The target was cytochrome-c oxidase from Pseudomonadota, possibly a single domain of it.

Target sequence: MTVSFLLKPNTVTSMSRNNTESPHLIKFLVVSTVSFFFGAIHGMLQVVPSIRTWLDSIGSPYGGPGHMIDPLAHAHINLIGGLVTLAMGTMYYLLPIISGKEIYSMRLINHSFWWTTIGVFYFYITQVVFGILEGNLLLQNDLQAMAQVHHYYGPIVASSGMIMATGFCIYLANVLLTLKTKP

Starting nanobody, numbered sequentially along the chain: QVQLQESGGGLVQAGGSLRLSCAASERDDDINYMGWFRQGPGKEREFAAAISMLLGRTYYADSVKGRFTISRDNDKNTVYLQMNSLKPDDTAVYYCAALTISLGDRRGEPEEYDYWGQGTQVTVSS

Co-folded model of the target and the binder:
Amino acid sequence: MTVSFLLKPNTVTSMSRNNTESPHLIKFLVVSTVSFFFGAIHGMLQVVPSIRTWLDSIGSPYGGPGHMIDPLAHAHINLIGGLVTLAMGTMYYLLPIISGKEIYSMRLINHSFWWTTIGVFYFYITQVVFGILEGNLLLQNDLQAMAQVHHYYGPIVASSGMIMATGFCIYLANVLLTLKTKP
Amino acid sequence: QVQLQESGGGLVQAGGSLRLSCAASERDDDINYMGWFRQGPGKEREFAAAISMLLGRTYYADSVKGRFTISRDNDKNTVYLQMNSLKPDDTAVYYCAALTISLGDRRGEPEEYDYWGQGTQVTVSS
């Protein structure tokens, strides 16, 4: 495969490809795809009979540590990691095409991506880890240790939610500022 | 933080062509526009061309439209200005500039740009 020949007298093909590429947005598609993959695996695993029985025994889907795994972790990796990241990347691509405007800030594109991505994966890992830890302690009838672990769950999961919400707010601000610019 | 380095200026006869290059430092993923301004003898700095970094949309001053072409190479963090059919009126110092927000119709105003190169001289002889 010949590396792009910027030295060729006729660089029309290379220039056209470079002018139409949107490499700043690929990461939204990658995270969306990876998140849906993890969501699909999670969804299949949680209906395997032995895993389903275990989740039921720790309160899934209605409460307890099982609720953290199914539905909270599963729903958020699909809805935030999968769909929201896809919608953000898609909006950043389509909005300038539809409106004739340029996105207000490339920096805010990147911040909306990272805050949302870090937030949702932090949330996902938190829910799975605490769900397993507290679930095992519940089944061992070690309610004192379970309560000690749970003391840290609230602040940690809340911080992940605040990180995600920051990403959403940055996205909203960037879109609204774009809509206020003149073409 | 962003450093811009122009190259490709020089002396050329009327009707000739030159290609200017502008290389940005490693942190161009925050840049919304890169563009070219020019300052002729005794004149104010004026807009020539810009390219948006997200979708590659191009913008030109009326005085250069059809003769100049701006393009980019994202792999090298480099923007190019191909100048064809050069006229003596195109004689100027050409400055690369970068802008980190979208200003819409103010993208042609030099005071709105955050980062500037040192300039490269283009001289078009009769």

All structures and binding outcomes here came from prediction, and none was measured.

The first mutant changed L to Y at position 55 and G to D at position 104. Its predicted grip on the target was much loosened. In CDR2, L55 had rested against target Y93 and P96, whereas the tyrosine lay against P96 and E102. D104, in CDR3, leaned on target K182. The pose shifted and binder L54 lost target S22, L25 and I109, suggesting that added bulk had unseated CDR2. The starting design remained the baseline.

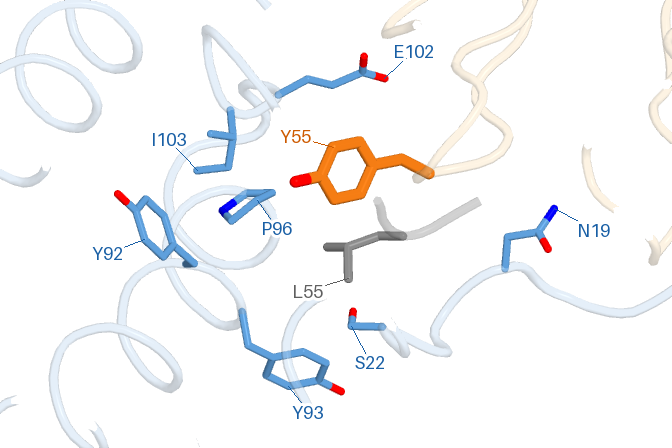
L to Y at position 55, with the old side chain gray, the new one orange, and target residues, including Y93, P96 and E102, blue. The close-ups each come from a single predicted structure, whose polar contacts are dashed; a bond that most other predictions lack is treated as absent in the text.

The next mutant carried L to N at position 55 and L to Y at position 99. No real effect on affinity was expected. N55 only grazed target N19 through S22 and P96, and neither residue at CDR3 position 99 held a steady contact. Binder Y33 gained a hydrogen bond to target E102, while S52 lost its own and N32 lost two to the target backbone. Neither mutation was kept.

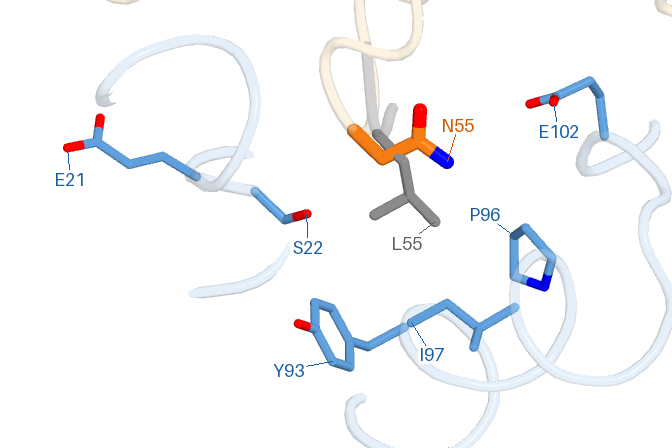
L to N at position 55, near target E21, S22, Y93 and P96.

After I to V at position 51 and L to G at position 55, the binder showed a large predicted loss in affinity relative to the baseline. No reliable pose emerged, so the cause was uncertain. I51 had made no steady target contact. Glycine removed the side chain that met target Y93 and P96 and may have left CDR2 too flexible.

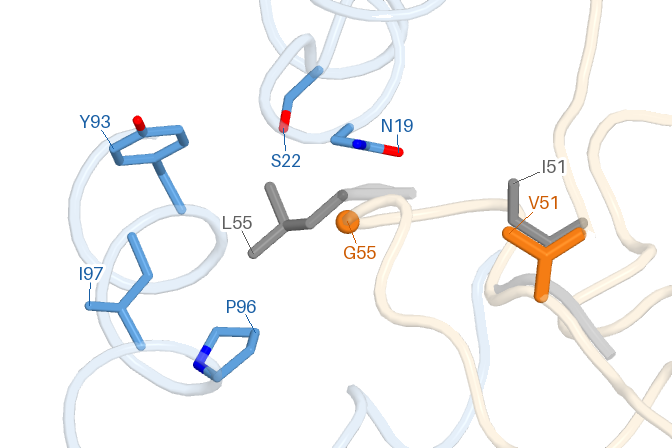
L to G at position 55 and I to V at position 51, with target N19, S22, Y93 and P96.

With Y to S at position 33 and M to Q at position 53, the modelled interaction benefited. The serine in CDR1 gave up the tyrosine's contact with target E102. Q53, in CDR2, settled against target M106, which the methionine had only brushed. Binder L55 also reached target I97, and D105 formed a backbone hydrogen bond with target K182, although N32 and R57 lost hydrogen bonds. Neither mutation could be credited alone, and both entered the baseline.

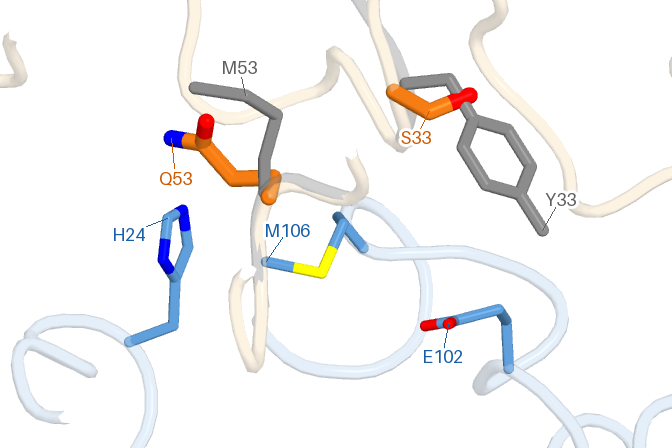
M to Q at position 53 and Y to S at position 33, with target H24, E102 and M106.

The mutant with L to F at position 54 and L to Y at position 55 looked like a far worse binder in the prediction. L54 had nestled among target L25, I103, M106 and I109, with its backbone hydrogen-bonded to S22. Phenylalanine lost S22, L25 and I109 as the pose shifted, although Y55 bonded to the backbone of target Y93. Two adjacent rings probably fitted this hydrophobic patch poorly.

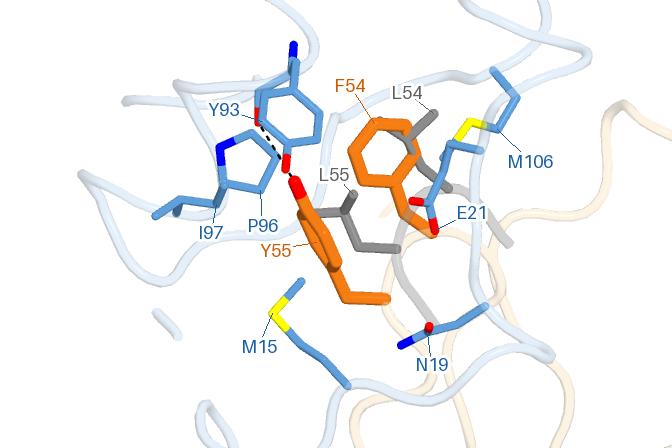
L to F at position 54 and L to Y at position 55, near target E21, Y93, P96 and M106.

The binder was then altered by D to H at position 29 and S to R at position 102. Its computed grip was greatly weakened. D29, in CDR1, had lain against target H24 and bonded to it through its backbone, but histidine made only glancing contacts. R102, in CDR3, kept serine's contacts with target E102 and Y104 and added T181. Losing the H24 anchor may have mattered, as may crowding by the arginine.

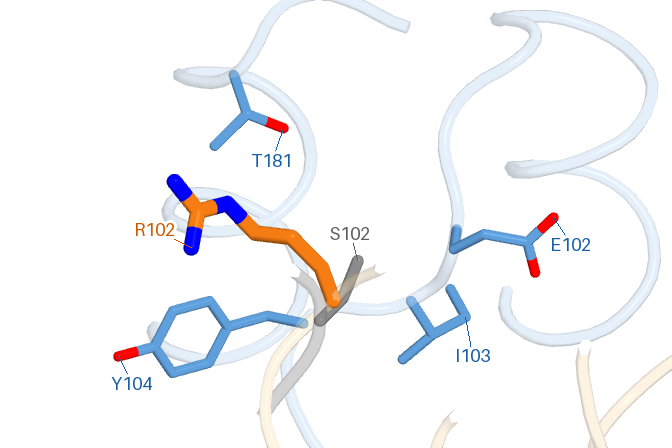
S to R at position 102, beside target E102, Y104 and T181.

The predicted effect on affinity of S to A at position 33 and L to P at position 103 was beneficial. Neither position touched the target steadily before or after, and the only gain was binder N32 resting on target M106. The contacts explained little, though proline may have stiffened CDR3 in a useful shape. Both mutations were carried forward.

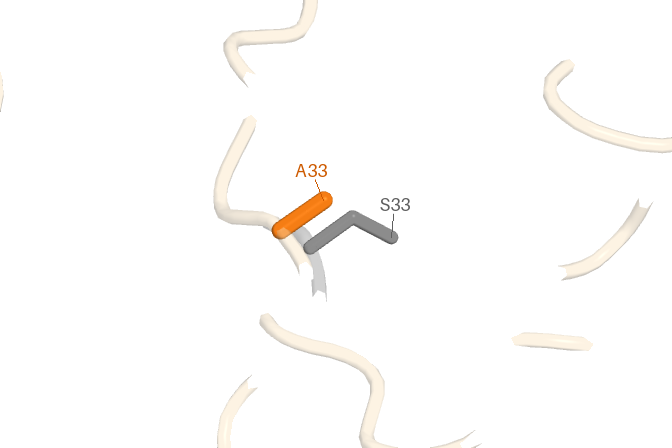
S to A at position 33, with no target residue close enough to be drawn.

After G to R at position 104 and R to V at position 107, both in CDR3, predicted affinity fell below the baseline. R104 only skimmed target K182, and V107 lost the arginine's faint contact with target E102. Despite new hydrogen bonds elsewhere, binder D105 let go of K182. Replacing the flexible glycine may have reshaped the loop.

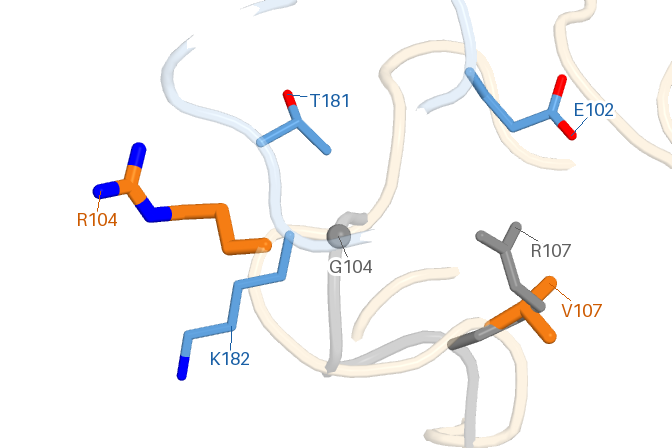
G to R at position 104 and R to V at position 107, near target E102, T181 and K182.

L to N at position 55 and L to Y at position 99 were tried again on the current baseline, and the modelled interaction benefited. N55 again traded leucine's packing for light contacts, but Y99 now lay against target E102 and hydrogen-bonded to it. Binder D29 and D30 gained bonds to target N110, while S52 lost its bond to E102 and R57 its salt bridge there. The earlier removal of binder Y33, which had also contacted E102, may have made room for Y99. This mutant became the baseline.

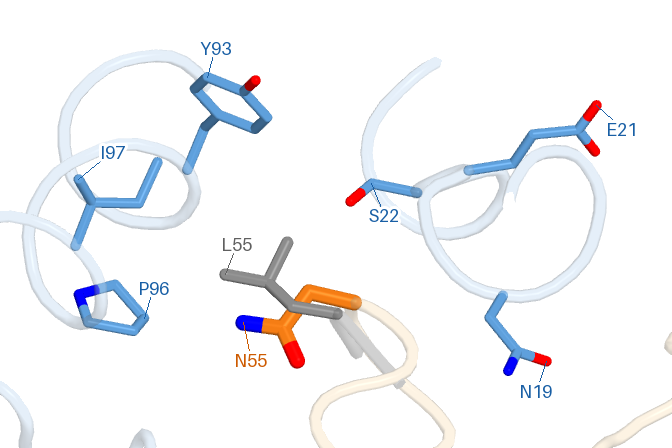
L to N at position 55, with target N19, S22, Y93 and P96.

The mutant with L to N at position 54 and S to R at position 102 looked far weaker than the baseline in the model. N54 bonded to target H24 but left L25 and I109, a poor exchange if that patch needed a nonpolar side chain. R102 reached the backbone of target E102, L177 and T178, yet binder G56 and D105 lost their backbone bonds to target N19 and K182. New hydrogen bonds evidently did not compensate.

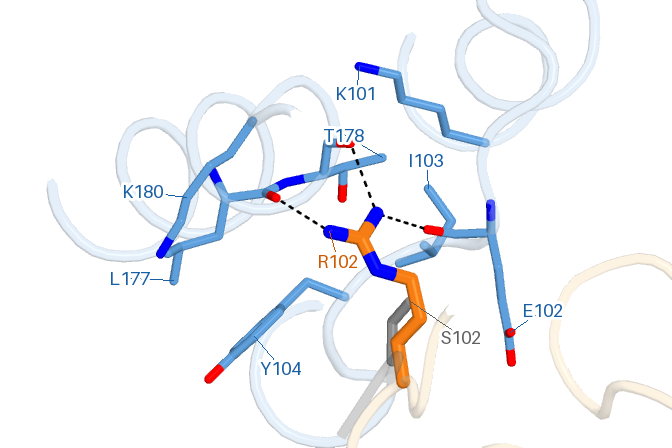
S to R at position 102, among target E102, Y104, L177 and T178.

Next came N to W at position 32 and T to R at position 58. The predicted grip loosened sharply. The small amide of N32 had bonded to the backbone of target I103, Y104 and M106, and tryptophan retained only the I103 bond. R58, in CDR2, scarcely reached target N19. The bonds to target N110 also went, suggesting that the large ring had displaced CDR1.

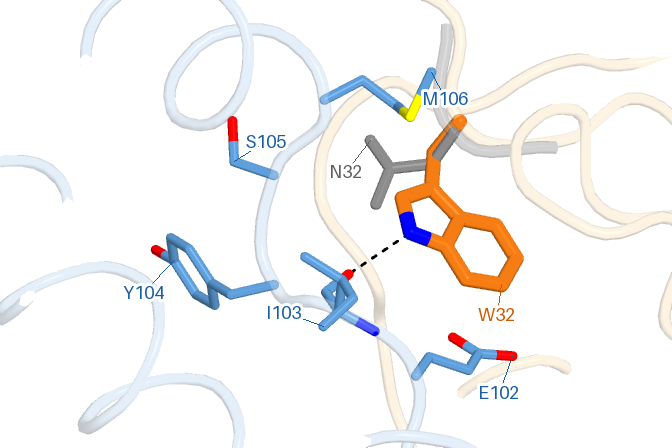
N to W at position 32, against target E102, I103, Y104 and M106.

For R to D at position 57 and S to L at position 102, the expected effect on affinity was strongly detrimental. With no trustworthy pose, any explanation was tentative. R57 had bonded to the backbone of target G100, and S102 to target E102. Aspartate would bring negative charge near that glutamate, and leucine's side chain could not hydrogen-bond to it.

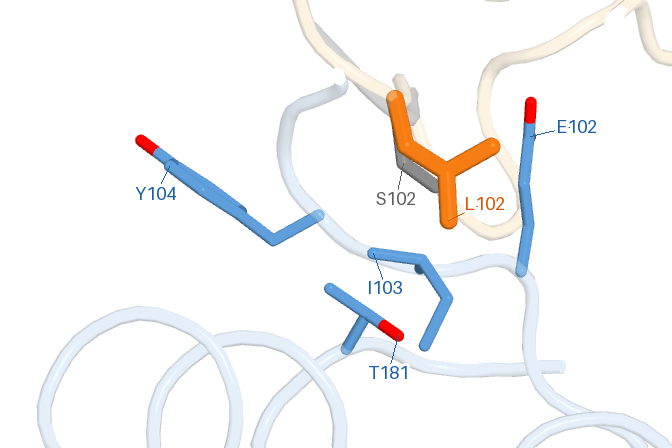
S to L at position 102, laid onto the baseline pose beside target E102, I103 and Y104.

After A to S at position 33 and N to Q at position 55, the binder showed a computed loss in affinity. Both gained contacts: S33 bonded to target E102, and the longer Q55 reached target Y93 and P96. However, binder D29 and D30 lost target N110, and framework R72 lost a bond to target N19. The local gains may have pulled the binder away from those anchors.

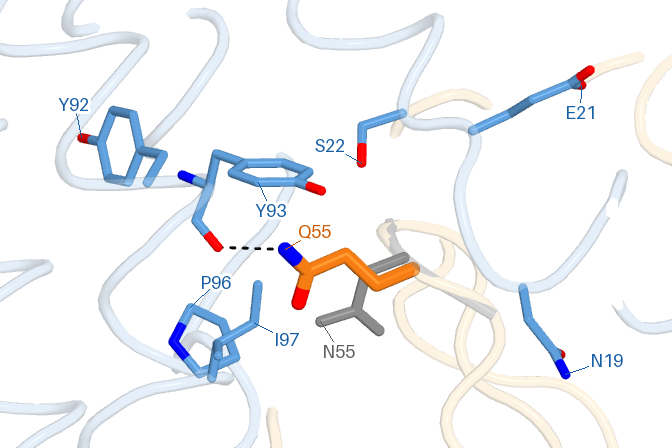
N to Q at position 55, near target N19, Y93 and P96.

With R to W at position 27 and G to L at position 104, the predicted interaction suffered badly. R27, in CDR1, had brushed target H24, and G104 had brushed target T181 and K182. Neither replacement held a contact, and binder D29, D30 and N32 each lost one. The damage appeared indirect, perhaps through loop shape.

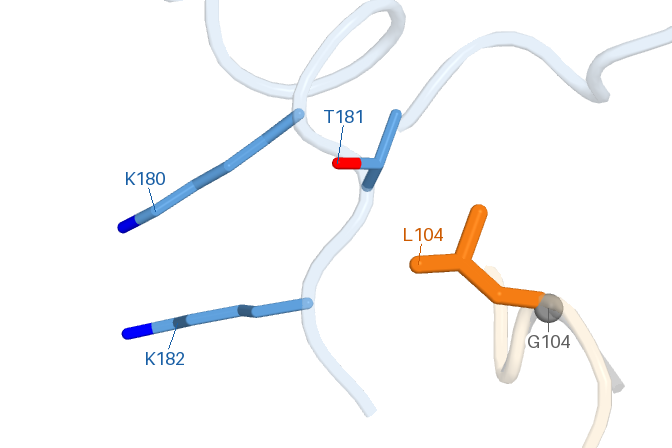
G to L at position 104, near target K180, T181 and K182.

The mutant with N to S at position 55 and T to I at position 100 was predicted to be a worse binder than the baseline. Serine grazed only target N19 and T20, while I100, in CDR3, touched the target about as lightly as threonine had. Binder D29 and D30 lost their bonds to target N110, and N32 its bond to target M106. The contacts at the mutated sites did not explain this.

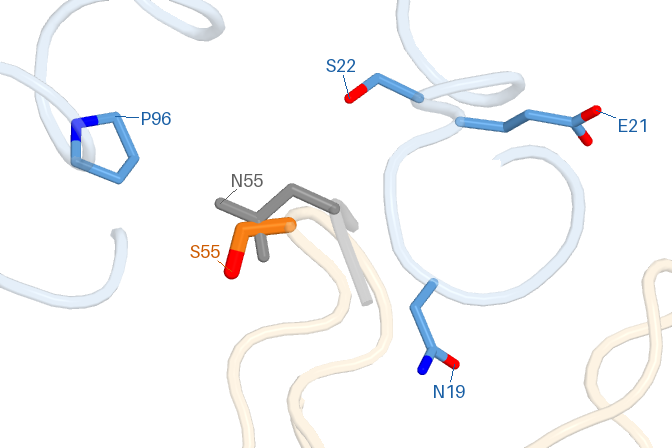
N to S at position 55, with target N19, E21, S22 and P96.

The best design overall differed from the start by A33, Q53, N55, Y99 and P103. It had a confidently modelled interface and was predicted to bind far better than the starting nanobody.

Final sequence: QVQLQESGGGLVQAGGSLRLSCAASERDDDINAMGWFRQGPGKEREFAAAISQLNGRTYYADSVKGRFTISRDNDKNTVYLQMNSLKPDDTAVYYCAAYTISPGDRRGEPEEYDYWGQGTQVTVSS

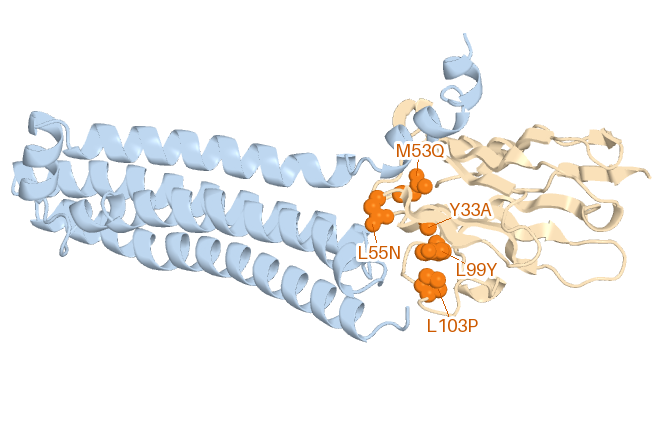
The final complex, with the target pale blue, the binder pale orange and the side chains that differ from the start as orange spheres.

The predictions favored leucine at binder position 54 for the hydrophobic patch of target L25, I103, M106 and I109, and a compact amide at 32 for the backbone of target I103, Y104 and M106. Aspartates at 29 and 30 held target H24, R107 and N110. Binder Y99, S102 and R107 offered hydrogen bond donors and positive charge to target E102, with a small residue at 33 nearby. Binder G56, R57, R72 and D105 secured the edges, largely through bonds to the target backbone, and I101 rested on target Y104.

Position 55 did best with asparagine, paired with Y99, though leucine was also tolerated. Because mutations came in pairs, the warnings were provisional: the predictions disfavored aromatic rings at 32, 54 and 55, a polar residue at 54, glycine at 55, an acid at 57, larger side chains at 102, and replacing G104. They favored keeping the existing anchors seated over adding contacts at a single site.